# Reshaping a 72-Residue Minibinder Against a P-II Family Nitrogen Regulator

The target is a P-II family nitrogen regulator from Rhodocyclales.

Target sequence: MTALAHIGRGIEKKLLTAIIRPGKGRRLLEQFAEAPGVLSMSHHHARGTGSSWSQRGKRFFTEQDVLIVLVEADHADAVFAGLYAAAGLGEQGAGMIFSETVLRGHPMMPLDAADW

Starting minibinder, the first baseline: MRRFEVVAISYLDLDDEDGVAKVIFLKGENEPAVVVVPPGRDLSDERLERIYERLIEEYPEYEGFPVYFIPQ

Co-folded model of the target and the binder:
Amino acid sequence: MTALAHIGRGIEKKLLTAIIRPGKGRRLLEQFAEAPGVLSMSHHHARGTGSSWSQRGKRFFTEQDVLIVLVEADHADAVFAGLYAAAGLGEQGAGMIFSETVLRGHPMMPLDAADW
Amino acid sequence: MRRFEVVAISYLDLDDEDGVAKVIFLKGENEPAVVVVPPGRDLSDERLERIYERLIEEYPEYEGFPVYFIPQ
């Protein structure tokens, strides 16, 4: 691959999103914001339907906290596992966590993520 | 385990001044879930009802599964 063809291809990062019960976000932010490999971390309010929202056709939205963590790819598994444990996500209904791959910006021609 | 895997990302036109939302389709162990990232920070019930109805209009197969709304 030539250097010009990959200008804009950056160091691989992961974006972790944890949706958790309200009230835990600030403490987890304090615990993980300085963890190895973490480049940035924030928490926000989020809302969700929950699994019971459709009872009798009625919708309602529950409060959640969300943590957004940008992390170097080689540290992402450790931070993921740490958040999973610290937020108690093994319990039923406690929340969820997922990751996305994030690459630096890129050339005009579209390629799949693996080619860029 | 409550680990979800991203299986698709799409963009949903919310019509009017609400703009375009990012929609993340997730596969969990037992059921799918959806995360919607609408523009702006308004997560009022009224707005979320409109967004949810638009989501299900476009993706009716996700009706009844968990949906989460994260501010942009």
């Amino acid at each position: 691959m030539t250097a010009l063809a990959h200008i804009g291809r950056g160091i691989e990062k992961k974006l972790l999103t944890a949706i958790i019960r309200p009230g835990k976000g600030r403490r987890l932010l304090e615990q993980f914001a300085e963890a190895p490999g973490v480049l940035s971390m924030s928490h926000h309010h989020a809302r969700g339907t929950g699994s019971s929202w459709s009872q009798r056709g009625k919708r309602f939205f529950t409060e959640q906290d969300v943590l957004i963590v940008l992390v170097e790819a080689d540290h992402a598994d450790a931070v993921f596992a740490g958040l999973y444990a610290a937020a108690g996500l093994g319990e039923q209904g406690a929340g969820m966590i997922f990751s996305e791959t994030v690459l630096r910006g890129h050339p005009m021609m579209p390629l799949d993520a693996a080619d860029w | 385990m409550r680990r979800f895997e991203v299986v698709a990302i799409s963009y949903l036109d919310l019509d009017d001044e609400d703009g375009v939302a990012k929609v993340i389709f997730l596969k969990g162990e037992n059921e799918p879930a959806v995360v919607v990232v609408p523009p702006g920070r308004d997560l009022s019930d009224e707005r979320l009802e409109r967004i949810y109805e638009r989501l299900i209009e476009e993706y009716p197969e996700y009706e009844g599964f968990p949906v989460y709304f994260i501010p942009q």

Nothing here has been measured: the structures, like every statement about binding, are computed predictions.

## E49Y, G64A and F69L

Three swaps come together. In helix 1, the binder's E49 forms a salt bridge with the target's R59. G64, in a loop, only grazes the target's W53. F69, in strand 4, pairs backbone to backbone with the target's R47 and rests its ring on F61.

Next to the baseline, the triple mutant is predicted to bind the target worse, so the baseline stays. Y49 now bonds through its side chain to the backbone of R59 and also reaches F60 and F61, while A64 has no steady contact and L69 keeps both of F69's. A likely reason is that the tyrosine, being uncharged, cannot replace the charge pairing with R59, though the three swaps are not separated.

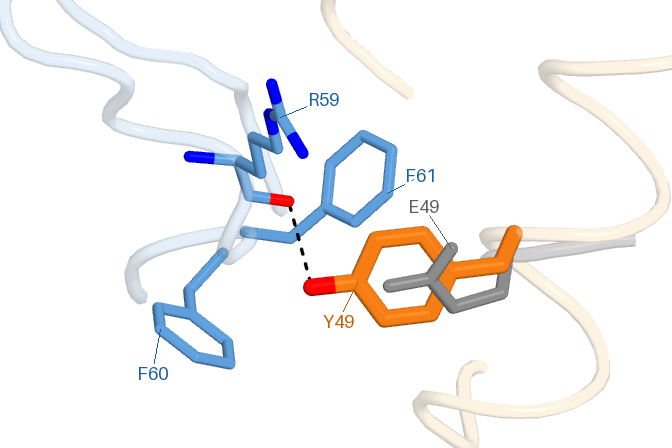
Close-up of E49Y, with the old side chain in gray, the new one in orange and the target's R59, F60 and F61 in blue. These views use one predicted model apiece and draw its polar contacts as dashes; the text follows the consensus of the predictions, so the two can differ.

## L26R and Y68R

Two arginines enter the sheet. The binder's L26, in strand 2, sits against the target's M96 and F98. Y68, in strand 4, covers I19, G48 and M96.

The model suggests that this pair of swaps leaves affinity for the target far lower than before, and the baseline is kept. Neither arginine settles into a position the model can place reliably, so there are no new contacts to read. The probable problem is charge: both side chains replace largely greasy contacts with a positive group. Which one does more harm is unknown.

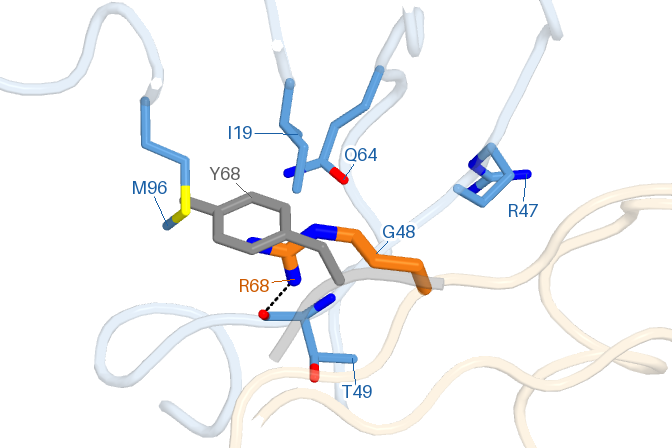
Close-up of Y68R, with the target's I19, R47, G48, T49, Q64 and M96 drawn.

## R2N and Y68T

The binder's R2 lies in the N-terminal loop, where its backbone hydrogen-bonds to the target's Y84. Y68 is the same strand 4 residue as before, over I19, G48 and M96. Both now become smaller, uncharged polar residues.

The modeled complex suggests that the two swaps, versus the baseline, tighten binding to the target. This mutant becomes the new baseline. The side chain of N2 hydrogen-bonds to the backbone of L89 and E91 and touches L89 and G95, while its backbone pairs with I97. T68 keeps I19 and gains a hydrogen bond to Q64, but G48 and M96 are given up, and L26 also loses M96. The new polar bonds plausibly outweigh the lost contact, but the credit belongs to the pair.

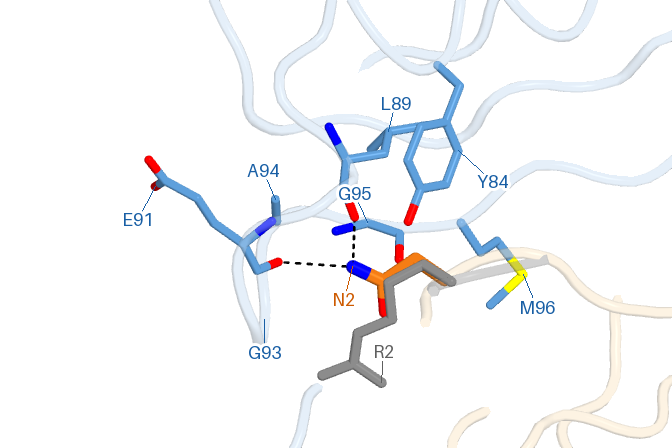
Close-up of R2N, with the target's Y84, L89, E91, G93, A94, G95 and M96 drawn.

## D16P

D16 sits in a binder loop and has no steady contact with the target. The swap exchanges its charged side chain for proline.

As a result of D16P, predicted affinity holds, and the baseline is unchanged. P16 does not touch the target either. Elsewhere, R3 loses Y84, K22 loses its salt bridge with E100, and V67 loses a backbone bond to T49. The contacts do not explain why these losses appear to cost nothing; the position itself is simply remote from the interface.

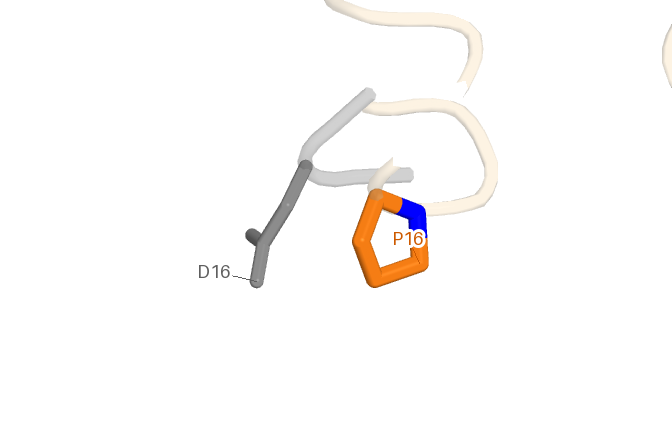
Close-up of D16P, where no target residue is close enough to be drawn.

## M1P, E53D and F65V

The binder's M1, at the start of the N-terminal loop, makes only slight contact with the target's Y84. E53, in helix 1, forms a salt bridge with R59. F65, in a loop, lightly brushes T49.

The predicted grip of the triple mutant on the target tightens, and it becomes the new baseline. P1 now hydrogen-bonds through its backbone to Y84 and rests on G90. D53 keeps the salt bridge with R59, and V65 touches T49 as lightly as F65 did. The clearest gain in contact is at P1, which may account for part of the improvement, but the three swaps share the credit.

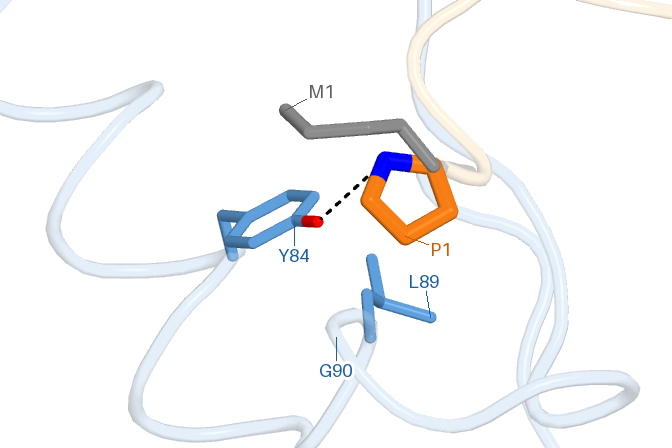
Close-up of M1P, with the target's Y84, L89 and G90 drawn.

## F4Y

The binder's F4, in the N-terminal loop, lays its ring against the target's M96 and pairs through its backbone with I97. The swap adds a hydroxyl to that ring.

Next to the baseline, the F4Y mutant is expected to bind the target equally well, so the baseline stays. Y4 keeps both contacts. The likely reason is that the two side chains are both aromatic and close in size, and the added hydroxyl finds no new partner.

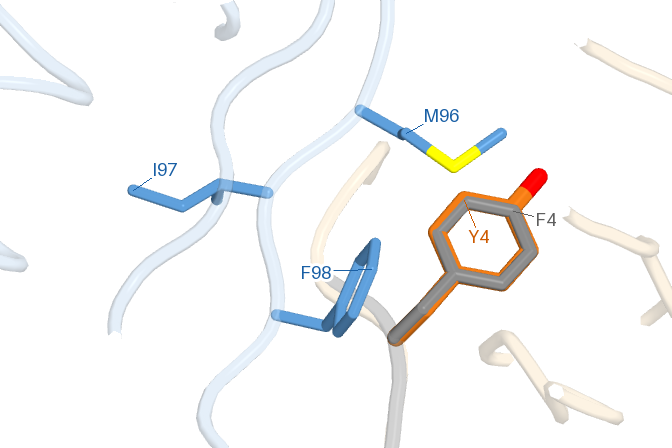
Close-up of F4Y, with the target's M96, I97 and F98 drawn.

## I70F

I70, near the end of strand 4, presses against the target's V66. Phenylalanine is larger and aromatic.

The model suggests that I70F leaves affinity for the target where it was, and the baseline is retained. F70 reaches T17, A46 and I68 as well as V66, yet the neighboring F69 lets go of F61. The extra contact from the larger ring may be offset by that loss.

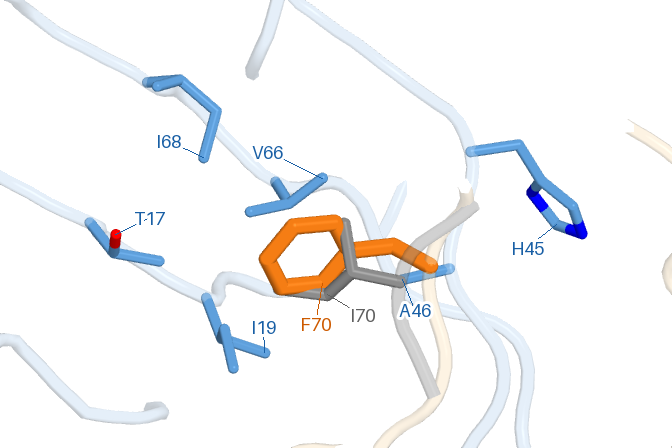
Close-up of I70F, with the target's T17, I19, H45, A46, V66 and I68 drawn.

## L26F

In the current baseline the binder's L26, in strand 2, touches the target's F98. This swap keeps the position greasy but makes it bulkier.

The modeled complex suggests that L26F, versus the baseline, loosens binding to the target, so the swap is dropped. F26 touches both M96 and F98, but P1 loses G90, and N2 loses L89 and G95. The larger ring perhaps disturbs the N-terminal loop, costing more than its own added contact returns.

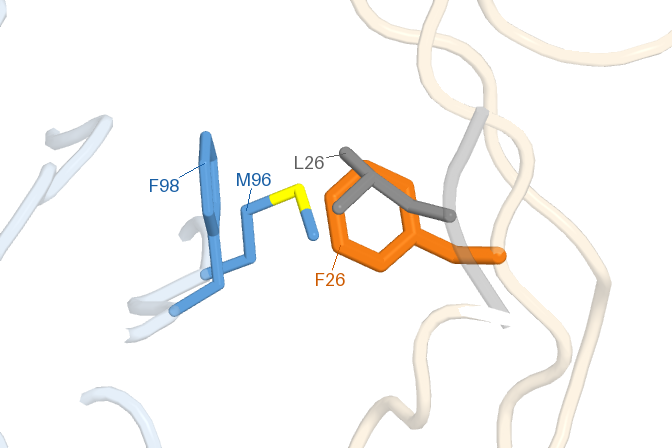
Close-up of L26F, with the target's M96 and F98 drawn.

## Y52F and F69H

The binder's Y52, in helix 1, touches the target's T49, W53 and R59. F69, in strand 4, pairs its backbone with R47 and places its ring on F61.

As a result of the two swaps, predicted affinity decreases sharply, and the baseline stands. F52 holds only R59. H69 keeps the backbone pairing but leaves F61, and D45 loses F61 too. Small gains, L43 on A46 and P66 on G50, do not compensate. Histidine's greater polarity may suit F61 poorly, but the two swaps cannot be told apart.

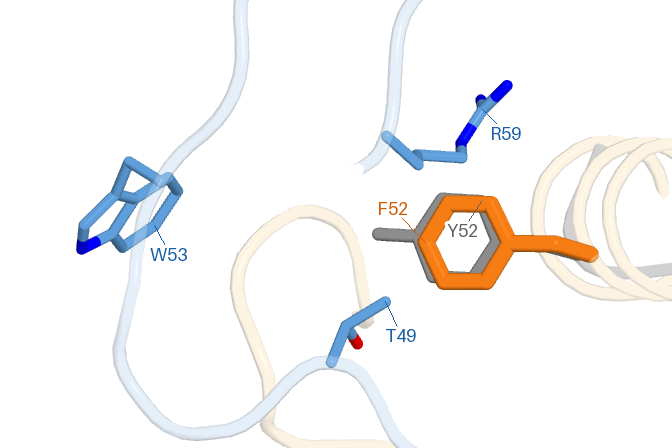
Close-up of Y52F, with the target's T49, W53 and R59 drawn.

## V35N, D45Y and Y52W

The binder's V35, in strand 3, leans on the target's F98. D45, at the start of helix 1, forms a salt bridge with R47 and touches F61. Y52 again covers T49, W53 and R59.

The predicted grip of this triple mutant on the target loosens a great deal, and the baseline is kept. N35 still meets F98. Y45 touches R47 and F61 without the salt bridge, and W52 trades W53 for F61. L43 gains A46 but loses its side-chain contact with R47. One candidate cause is the polar asparagine set against greasy F98, though nothing here isolates it.

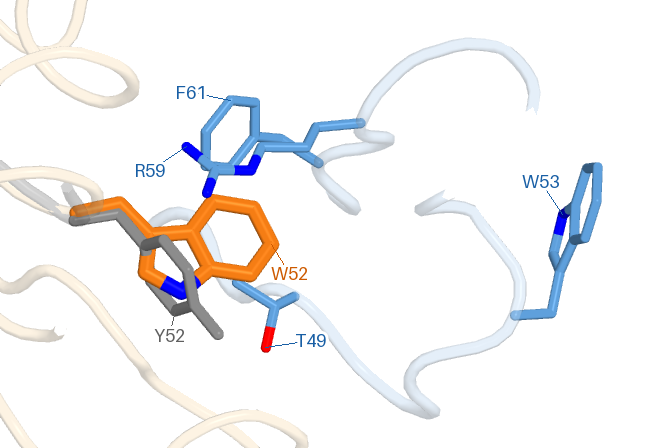
Close-up of Y52W, with the target's T49, W53, R59 and F61 drawn.

## N2R

This single swap returns arginine to position 2. In the baseline, the side chain of N2 bonds to the backbone of the target's L89 and E91 and touches L89 and G95, while its backbone pairs with I97.

Next to the baseline, the N2R mutant is predicted to bind the target far worse, so N2 stays. R2 keeps none of those contacts, making only a backbone bond to Y84, and P1 loses both Y84 and G90. Arginine is probably too large to take asparagine's place here. Because the swap is made alone, it supports N2 directly.

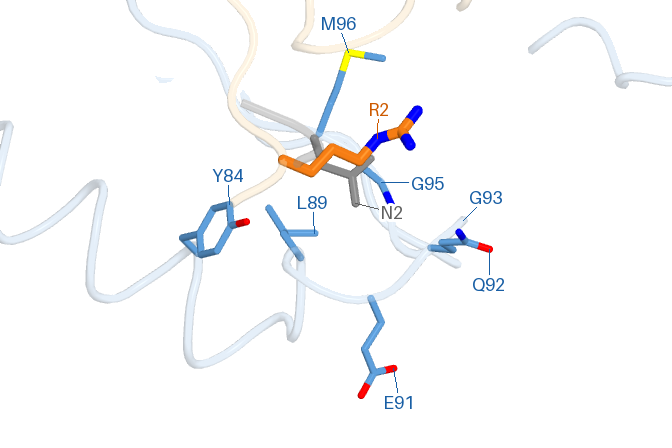
Close-up of N2R, with the target's Y84, L89, E91, Q92, G93, G95 and M96 drawn.

## P1M

This swap returns methionine to position 1, where the binder's P1 bonds through its backbone to the target's Y84 and touches G90.

The model suggests that P1M leaves affinity for the target lower than before, and P1 is kept. M1 touches Y84 but loses the backbone bond and G90; R3 also leaves Y84, while L43 gains A46. The lost contacts at the N-terminus are the likely cause.

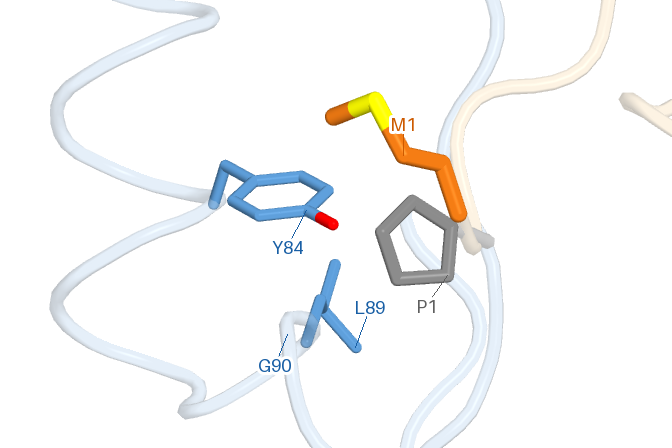
Close-up of P1M, with the target's Y84, L89 and G90 drawn.

## R3A

The binder's R3, in the N-terminal loop, lies against the target's F80 and Y84. Alanine removes both its length and its charge.

The modeled complex suggests that R3A, versus the baseline, greatly loosens binding to the target, so R3 remains. A3 still touches F80 and Y84, but P1 loses its bond to Y84 and V35 loses F98. New contacts from P32 and V34 to M96, I19 and F98 do not make up for this. The small side chain probably covers the two aromatic residues less fully.

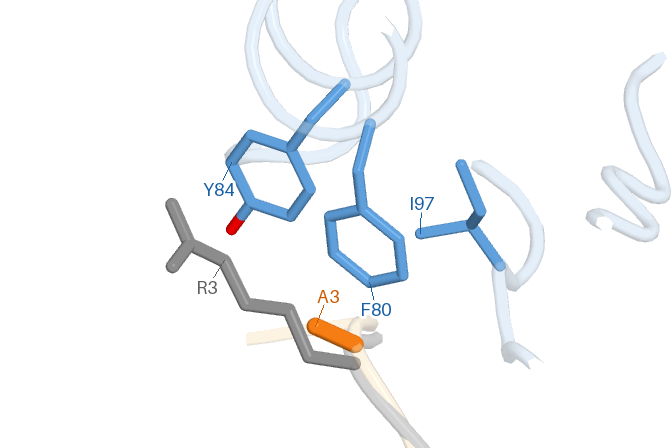
Close-up of R3A, with the target's F80, Y84 and I97 drawn.

## D45G

D45, in helix 1, forms a salt bridge with the target's R47 and touches F61. Glycine removes the side chain altogether.

As a result of D45G, predicted affinity increases, and this mutant becomes the new baseline. G45 makes only slight contact with R47 and F61. Nearby, R41 gains a hydrogen bond to H44, L43 gains A46 and E49 gains W53, while E49 and F69 lose F61. Removing bulk may let the neighbors settle better, but the contacts only partly explain a gain that comes with a lost salt bridge.

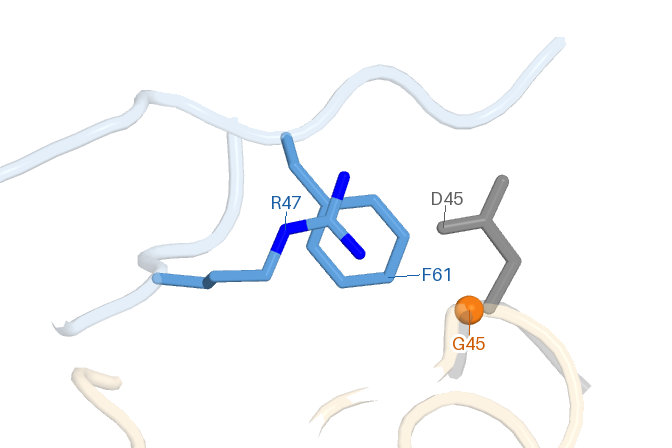
Close-up of D45G, with the target's R47 and F61 drawn.

## F4D and I24L

The binder's F4 still covers the target's M96 and pairs with I97. I24, in strand 2, sits on F98.

The predicted grip of the double mutant on the target loosens markedly, and the baseline stays. D4 makes only faint contact with M96, I97 and F98, without the backbone pairing. L24 shifts from F98 to E100, P1 loses Y84 and G90, and N2 loses its bond to L89. A negative charge is likely a poor match for greasy M96, but I24L may contribute.

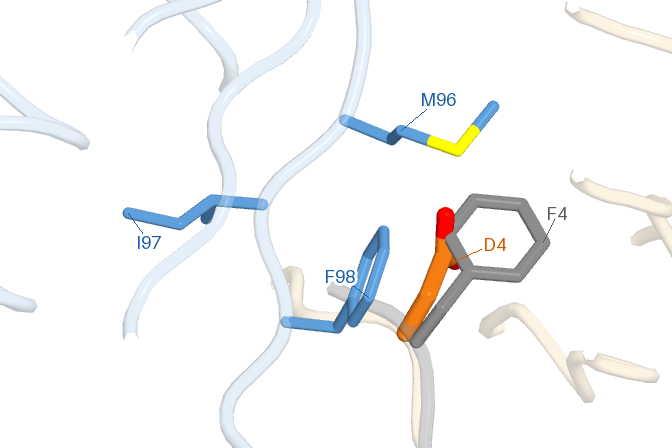
Close-up of F4D, with the target's M96, I97 and F98 drawn.

## V6A, D53E and P71K

The binder's V6, in strand 1, rests on the target's F98. D53, in helix 1, forms a salt bridge with R59, and P71, near the C-terminus, touches H44.

Next to the baseline, this triple mutant is predicted to bind the target far worse, and the baseline holds. A6 leaves F98, pairing its backbone with S99 and touching E100. E53 has no steady contact, and K71 pairs its backbone with H45. F4 and N2 gain contacts, but K22 loses E100, R41 loses H44 and P1 loses G90. Alanine may be too small to cover F98, though the three swaps remain entangled.

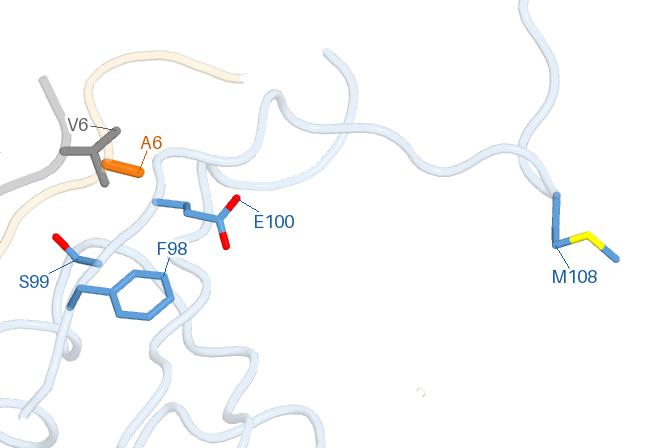
Close-up of V6A, with the target's F98, S99, E100 and M108 drawn.

## The Final Design

The best design is the D45G mutant, which carries M1P, R2N, D45G, E53D, F65V and Y68T. It is predicted to bind far better than the start.

Final sequence: PNRFEVVAISYLDLDDEDGVAKVIFLKGENEPAVVVVPPGRDLSGERLERIYDRLIEEYPEYEGVPVTFIPQ

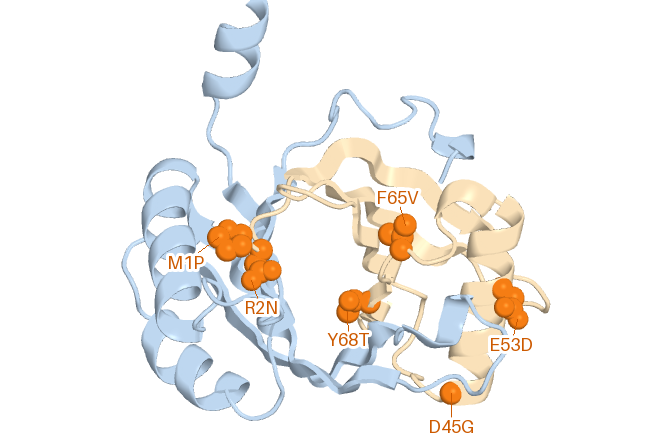
The whole final complex, with the target in pale blue, the binder in pale orange and the side chains that differ from the start as orange spheres.

## What This Target Wants from a Binder

The predictions favor a closely fitted N-terminal loop. Position 2 wants a small polar side chain that can bond to the backbone of the target's L89 and E91; asparagine does this, and arginine does not. Proline is favored over methionine at position 1, and arginine over alanine at position 3, beside F80 and Y84. Position 4 accepts either phenylalanine or tyrosine over M96, while aspartate appears in a much weaker pair.

The sheet wants greasy side chains of the right size against F98. At position 26, leucine is favored over phenylalanine, and arginine looks unsuitable, though it was tried only alongside Y68R. V6, I24 and V35 also meet F98, and changes there accompany large predicted losses, always with other swaps. Position 70 tolerates isoleucine or phenylalanine, and threonine at 68 belongs to a favorable pair.

On helix 1, acidic residues at 49 and 53 suit the target's R59, and Y52 is best left alone, though no swap at these three positions was tested by itself. Position 45 favors glycine over aspartate, despite the lost salt bridge. The main things to avoid are charge in the greasy patch, bulk that disturbs the N-terminal loop, and the assumption that more contacts always mean tighter predicted binding.